The target is a cytochrome c domain-containing protein from Gammaproteobacteria.

Target sequence: MNRLVMFLMLATLLSACGSGEQDTAQKSPPVTADLRRSSDVATVQKGFRLYQENCATCHGSEGQGAPNWQQVGADGKYPPPPLNGTGHAWHHPQAALVRTIKHGTVAIGGKMPALGEKLDDEEIAAVITWFQSRWPDELYQAWARMDRQSRQN

Starting minibinder sequence: GMTLAEQYQEYQKRYIKVADRLYKKFLKEVKAKKGLSKELLKEMEESYNKFYKEYNELMDKGEKEAQ

Backbone model:
């Protein structure tokens, strides 16, 4: 009986990315997290809070992405990728990260919702600051160099 | 021809494959502790610029179709 109830609850949760459980207590970033993009600890902490509230249900509480994110899912779409540097977020300039968060990908057949009505530009920047803080230093530095160059062309 | 959603899925398939290959090279060079090679950095930059152009084209189409 308990296992049937658990399976039913699991099945109903699979289709609702925004209604998933958040695990914020054990995953708070350390104050010593990489602040290369910002010397402001408050911005990193704001980004962590906003990420947990708006992103973690789909992208994982530590930015690890959905299981099997490299394969098309049963719904015919790619699952949410990692944002912690192990996926392909480093393959996008800042402008593309902002555009994706603001507008989502539903209009082009993806499953990322548009968050631009919930988050303003400063809040989006804080979220990006936080998840980039999870990236290995060498990866972030390579990304920052490419991003700086892409803005000059 | 392909629908916009099919174009995006093909873009994602190519993008994920290339990003995975480059990330594996990145991890290997980090483990070697000799800094990132100029060859890897150039490959990452070329891929980054190519896929950014393609992504913007897809997003532009999606915005037009939503009008």

Every structure and binding effect described here is a computational prediction, not a measurement.

The first mutant of the starting design, which serves as the reference until bettered, carries D20S and F51L. Binder D20, in helix 1, hydrogen-bonds to target Q70, and F51, in helix 2, rests against target H91. With these changes, the binder likely ranks alongside the reference. Serine keeps the bond, while leucine only grazes H91, suggesting that this aromatic contact contributes little.

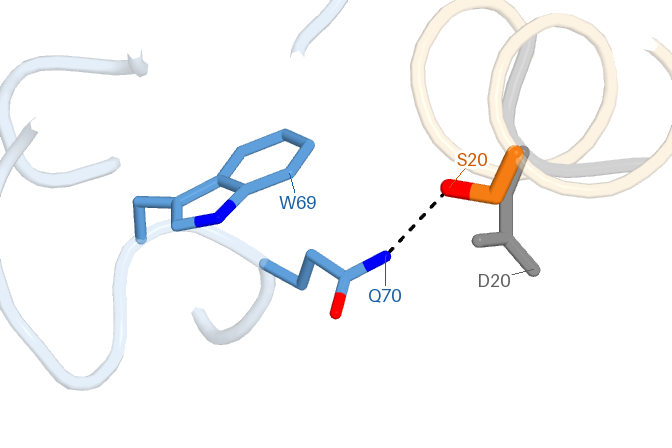
D20S near target W69 and Q70, with the old side chain gray, the new one orange and target residues blue. Dashes in these pictures mark polar contacts in a single prediction; the text counts only contacts that most of the models share.

I16Y and A19Y enlarge two helix 1 residues. I16 lies against target W69, Q70 and Y78, and A19 against target H88. The variant is predicted to bring neither gain nor loss. Y16 adds a hydrogen bond to target H88, and Y19 reaches target W69, G87 and W90 and bonds to the T86 backbone. Binder Q9, D20 and L22 lose contacts, which may offset these additions.

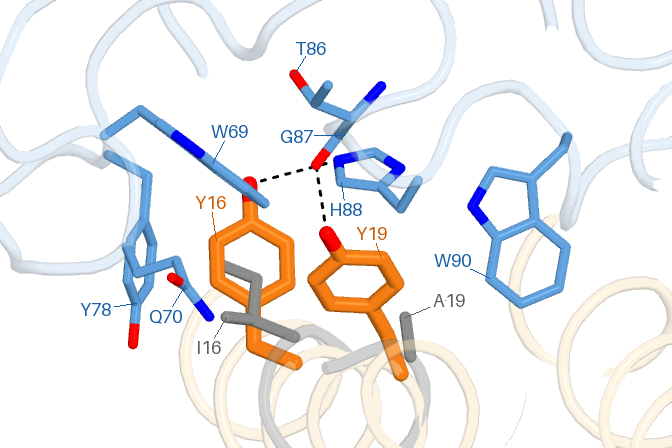
I16Y and A19Y with target W69, Q70, Y78, T86, G87, H88 and W90.

F51L is next paired with L58Y. In helix 2, F51 meets target H91 and L58 brushes target I108. Predicted affinity is maintained. Leucine holds the H91 contact, and the larger Y58 comes no closer to engaging I108. Binder Y48 gains target W90 while Y8 loses target T105 and G110, apparently an even exchange.

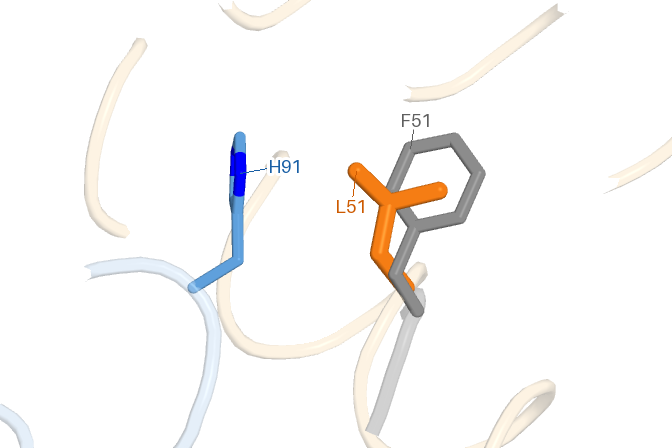
F51L beside target H91.

A5P alters a residue early in helix 1 that skims target I108 and G109. With proline here, the binder likely ranks level with the reference. P5 settles against target G109, and its position near the helix start probably limits the usual cost of proline.

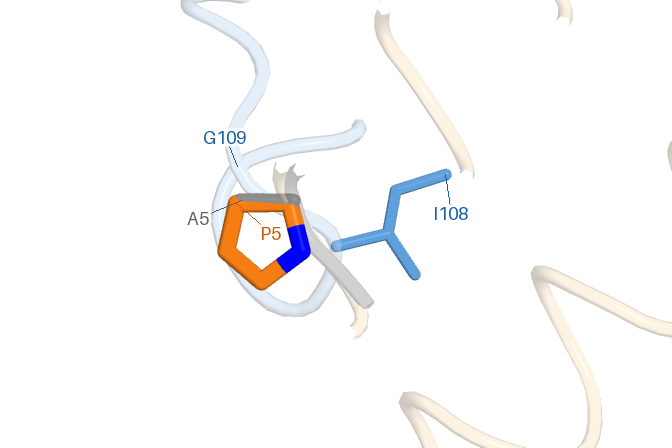
A5P with target I108 and G109.

F51N and G62L change helix 2, where F51 contacts target H91 and G62 lies just within reach of target A107 and I108. The variant is expected to bind no better and no worse. N51 retains H91, and L62 fills in against A107 and I108. Binder Y15 loses its hydrogen bonds to target H88 and H92 and its contact with H91, so gains and losses may cancel.

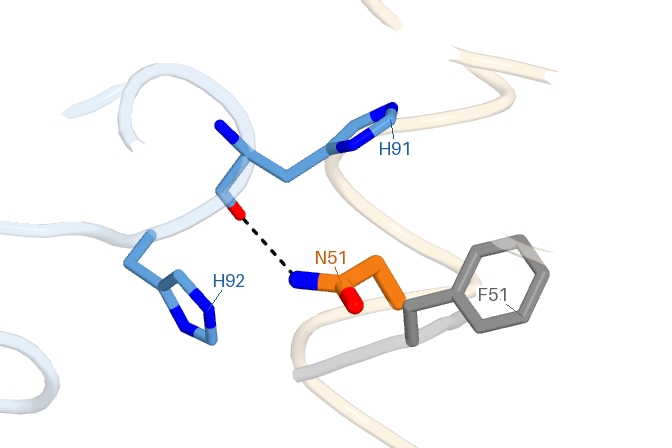
F51N with target H91 and H92.

D20S alone replaces the aspartate that bonds to target Q70. Computed affinity holds steady. Serine again makes the bond, suggesting that this uncharged glutamine needs no charged partner.

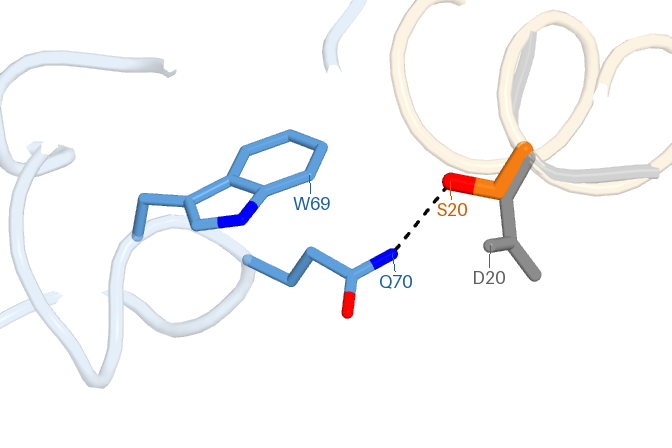
D20S beside target W69 and Q70.

K13G and I16V trim helix 1. K13 grazes target Y78, while I16 contacts target W69, Q70 and Y78. With both changes, the binder likely ranks alongside the reference. G13 remains marginal, and V16 loses Y78 but keeps W69 and Q70. Since tyrosine is also tolerated at 16, size seems to matter little there.

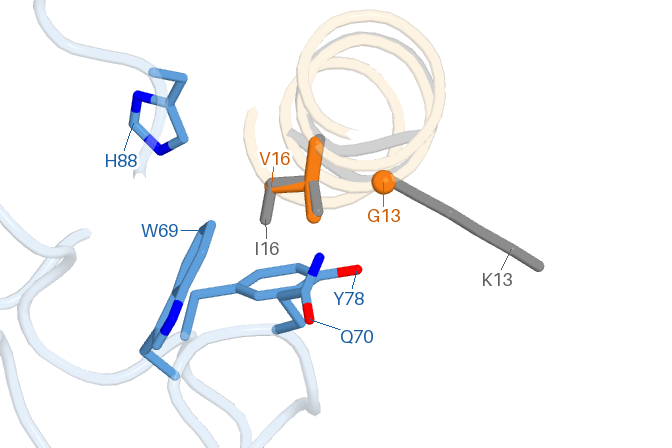
I16V and K13G with target W69, Q70, Y78 and H88.

Y8H replaces a helix 1 ring lying across target loop residues T105, I108 and G110. The variant shows no predicted gain or loss. H8 keeps only I108 but hydrogen-bonds to its backbone, which may compensate for the smaller contact surface.

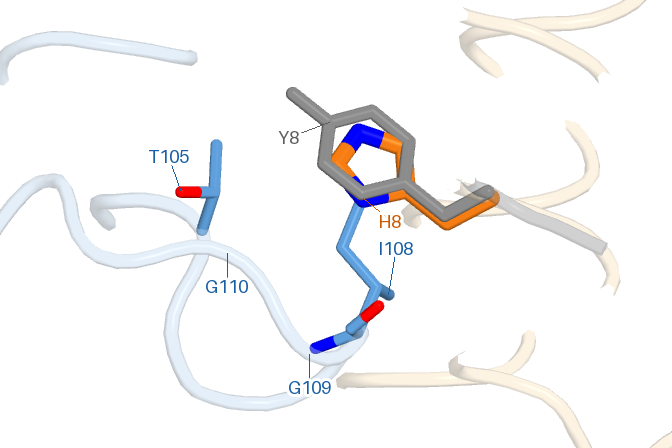
Y8H with target T105, I108, G109 and G110.

F26V and E45D shorten a side chain in each helix. F26 covers target P136, E138 and L139, and E45 leans on target M146. Modelled affinity is unchanged. V26 retains only L139, which binder Y23 now also touches, and D45 trades M146 for a salt bridge to target R145. The ion pair may balance the lost packing.

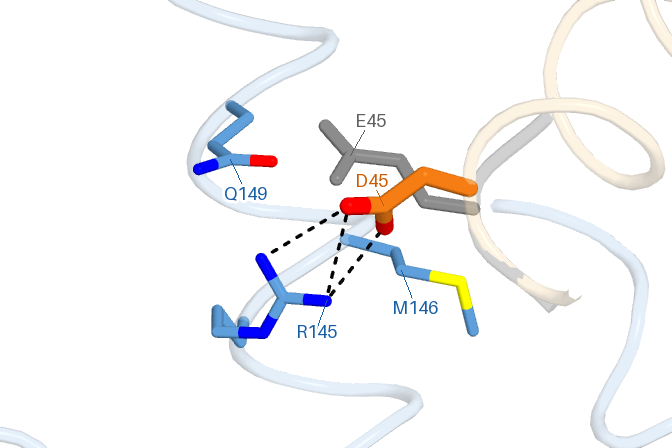
E45D with target R145, M146 and Q149.

Y48N and M59D both fall in helix 2. Y48 contacts target H91, H92, P93 and M146 and bonds to the D147 backbone; M59 lies against target R99 and I108. With this pair, the binder likely ranks level with the reference. N48 keeps H91 and M146, bonding to H91 through its backbone. D59 forms a salt bridge with target R99 and a hydrogen bond with H103, plausibly making up for the missing ring.

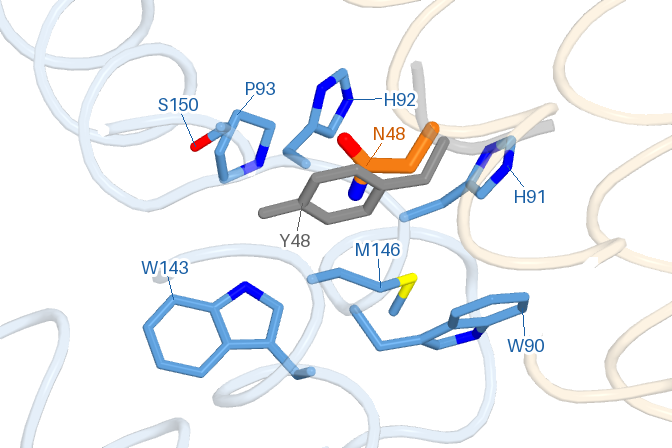
Y48N with target W90, H91, H92, P93, W143, M146 and S150.

Y15D is combined with E45S. Y15, in helix 1, sits among target H88, H91 and H92, bonding to H92 and the H88 backbone, while E45 touches target M146. The variant is predicted to bind better and becomes the reference. D15 hydrogen-bonds to H88 and H91, S45 keeps M146, and binder V18 and A19 gain target H91 and W90, respectively. Removing the bulky ring may ease the fit against the histidines, but neither change is isolated.

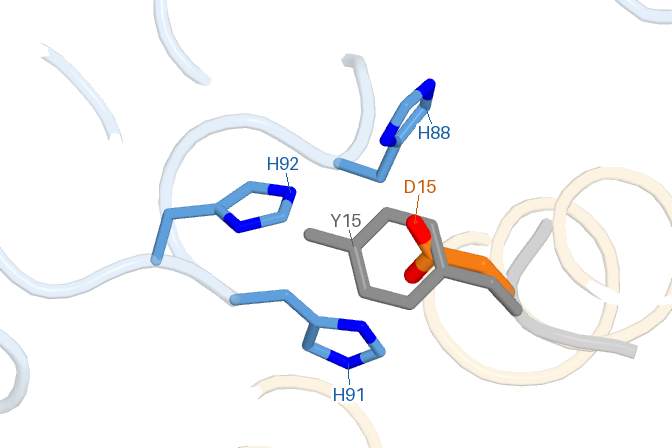
Y15D with target H88, H91 and H92.

Y52F and L58E follow in helix 2. Y52 rests on target P93 and A96, and L58 lightly touches target I108. Predicted affinity decreases, and both changes are discarded. The pose shifts: F52 now meets I108, E58 has no lasting partner, and binder D15 loses its bond to target H91 while it and Y11 bond to H92. Either the missing hydroxyl or the new charge could be responsible.

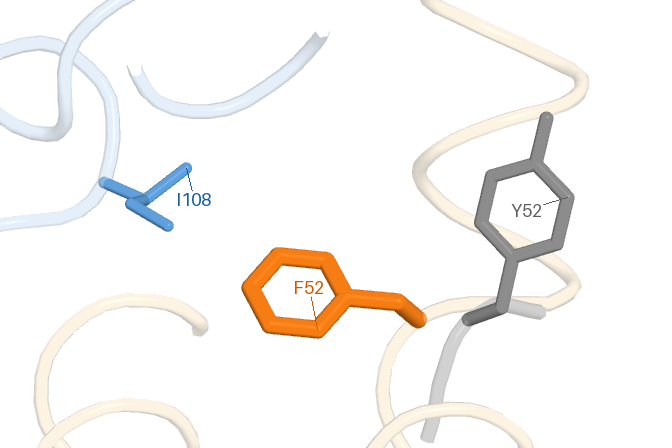
Y52F near target I108, with the old binder overlaid on the new pose.

D15M replaces the aspartate bonded to target H88 and H91. With methionine, the binder likely ranks alongside the reference, which keeps D15. M15 lies against both histidines without hydrogen bonds, and the contacts gained by binder V18 and A19 lapse. The earlier gain therefore probably reflects tyrosine removal or E45S rather than a need for aspartate.

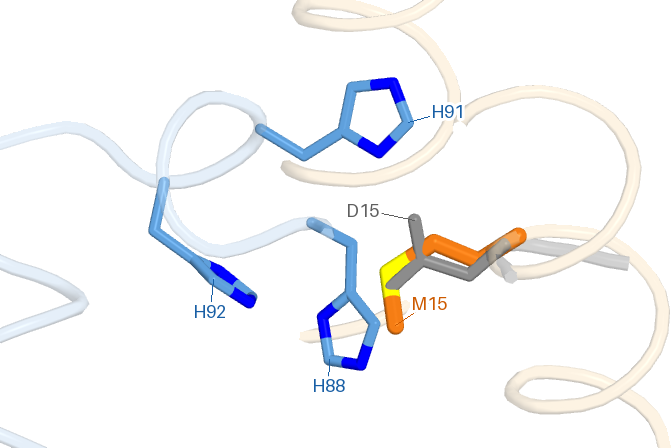
D15M with target H88, H91 and H92.

A5S and M59F alter separate helices. A5 skims target I108 and G109, and M59 contacts target R99 and I108. The variant is expected to bind as well as the reference. S5 stays peripheral, and F59 adds target G104. Binder Q9 moves from target V72, G76 and Y78 to the G109 backbone, so contacts seem redistributed rather than strengthened.

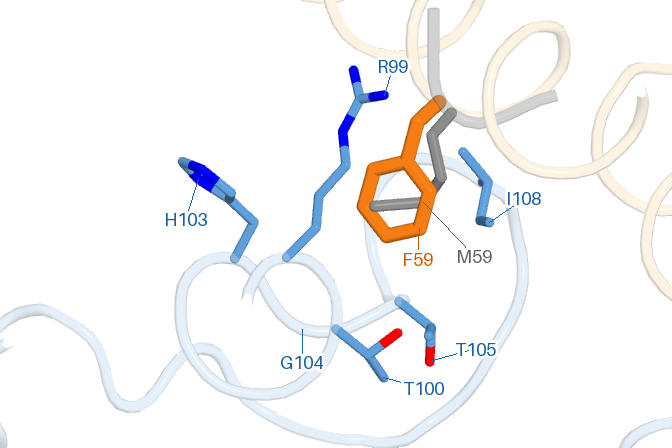
M59F with target R99, T100, H103, G104, T105 and I108.

Y52H changes the helix 2 ring that rests on target P93 and A96. Predicted affinity increases, and this mutant becomes the reference. H52 keeps only P93, and binder V18 and A19 lose target H91 and W90. A smaller, more polar ring may suit this spot, but the contacts do not explain the gain.

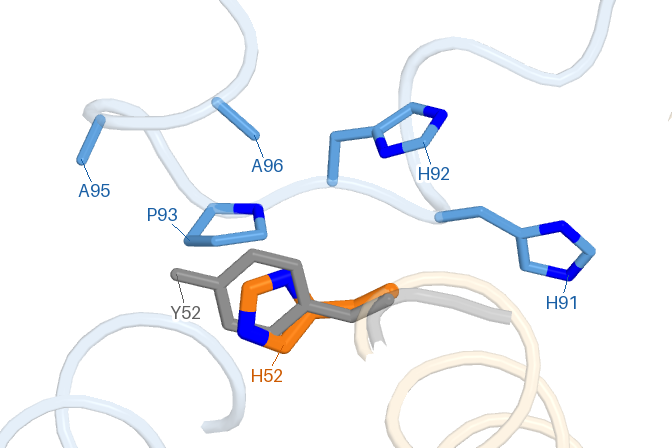
Y52H with target H91, H92, P93, A95 and A96.

L58P and E63M lie late in helix 2. L58 brushes target I108, and E63 forms a salt bridge with target R99. With these changes, the binder likely ranks below the reference. P58 makes no persistent contact, M63 turns to I108, and binder Y55 loses target H92 and its bond to T100. A mid-helix proline may distort the backbone, although the lost salt bridge could also account for the decline.

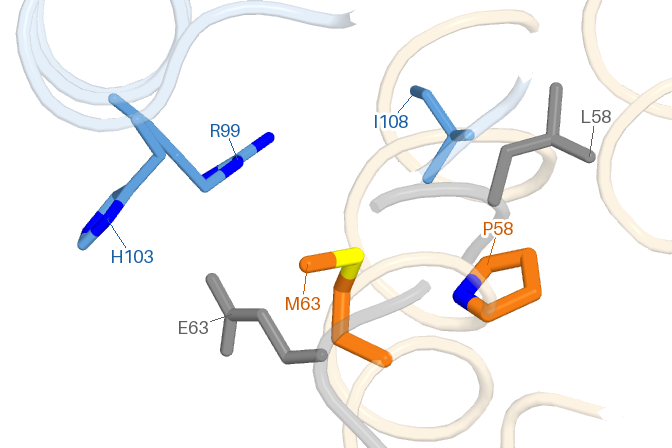
E63M and L58P with target R99, H103 and I108.

The best design carries Y15D, E45S and Y52H. It is predicted to bind better than the starting design, and its interface is modelled with confidence.

Final sequence: GMTLAEQYQEYQKRDIKVADRLYKKFLKEVKAKKGLSKELLKEMSESYNKFHKEYNELMDKGEKEAQ

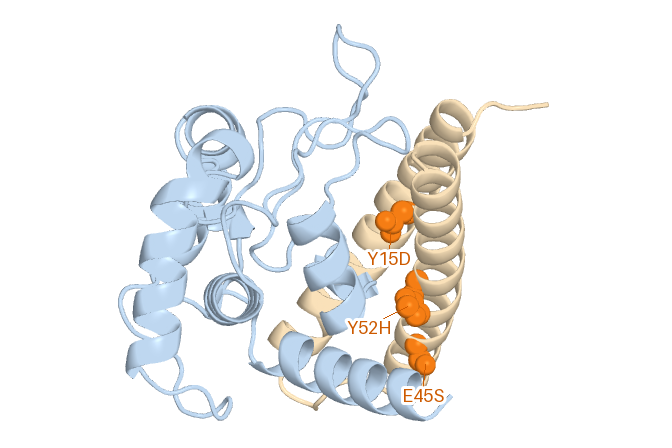
The final complex, with the target pale blue, the binder pale orange and side chains that differ from the start as orange spheres.

The predictions favor a binder that surrounds target H88, H91 and H92 without crowding them. At binder position 15, aspartate or methionine serves, in designs that also have serine at 45 against target M146. At 52, histidine is preferred to tyrosine beside target P93, the only gain traced to a single change.

The rest of the modelled interface combines nonpolar packing with polar anchors. Binder L4, Y8 and M59 cover target I108, I16 meets target W69 and Y78, L22 and M44 meet target W90, and F26 meets target L139. Binder S47 and Y48 engage target H91, Y55 bonds to target T100, and the acidic D60 and E63 pair with target R99. Position 20 can bond to target Q70 with aspartate or serine, while 5, 8, 16, 51 and 59 tolerate varied side chains. Added bulk brings no predicted benefit in these mutants. The combinations to avoid are phenylalanine at 52 with glutamate at 58, and proline at 58 with methionine at 63. Both remove binder L58, so keeping it is prudent, although tyrosine is tolerated there and neither loss is traced to that position alone.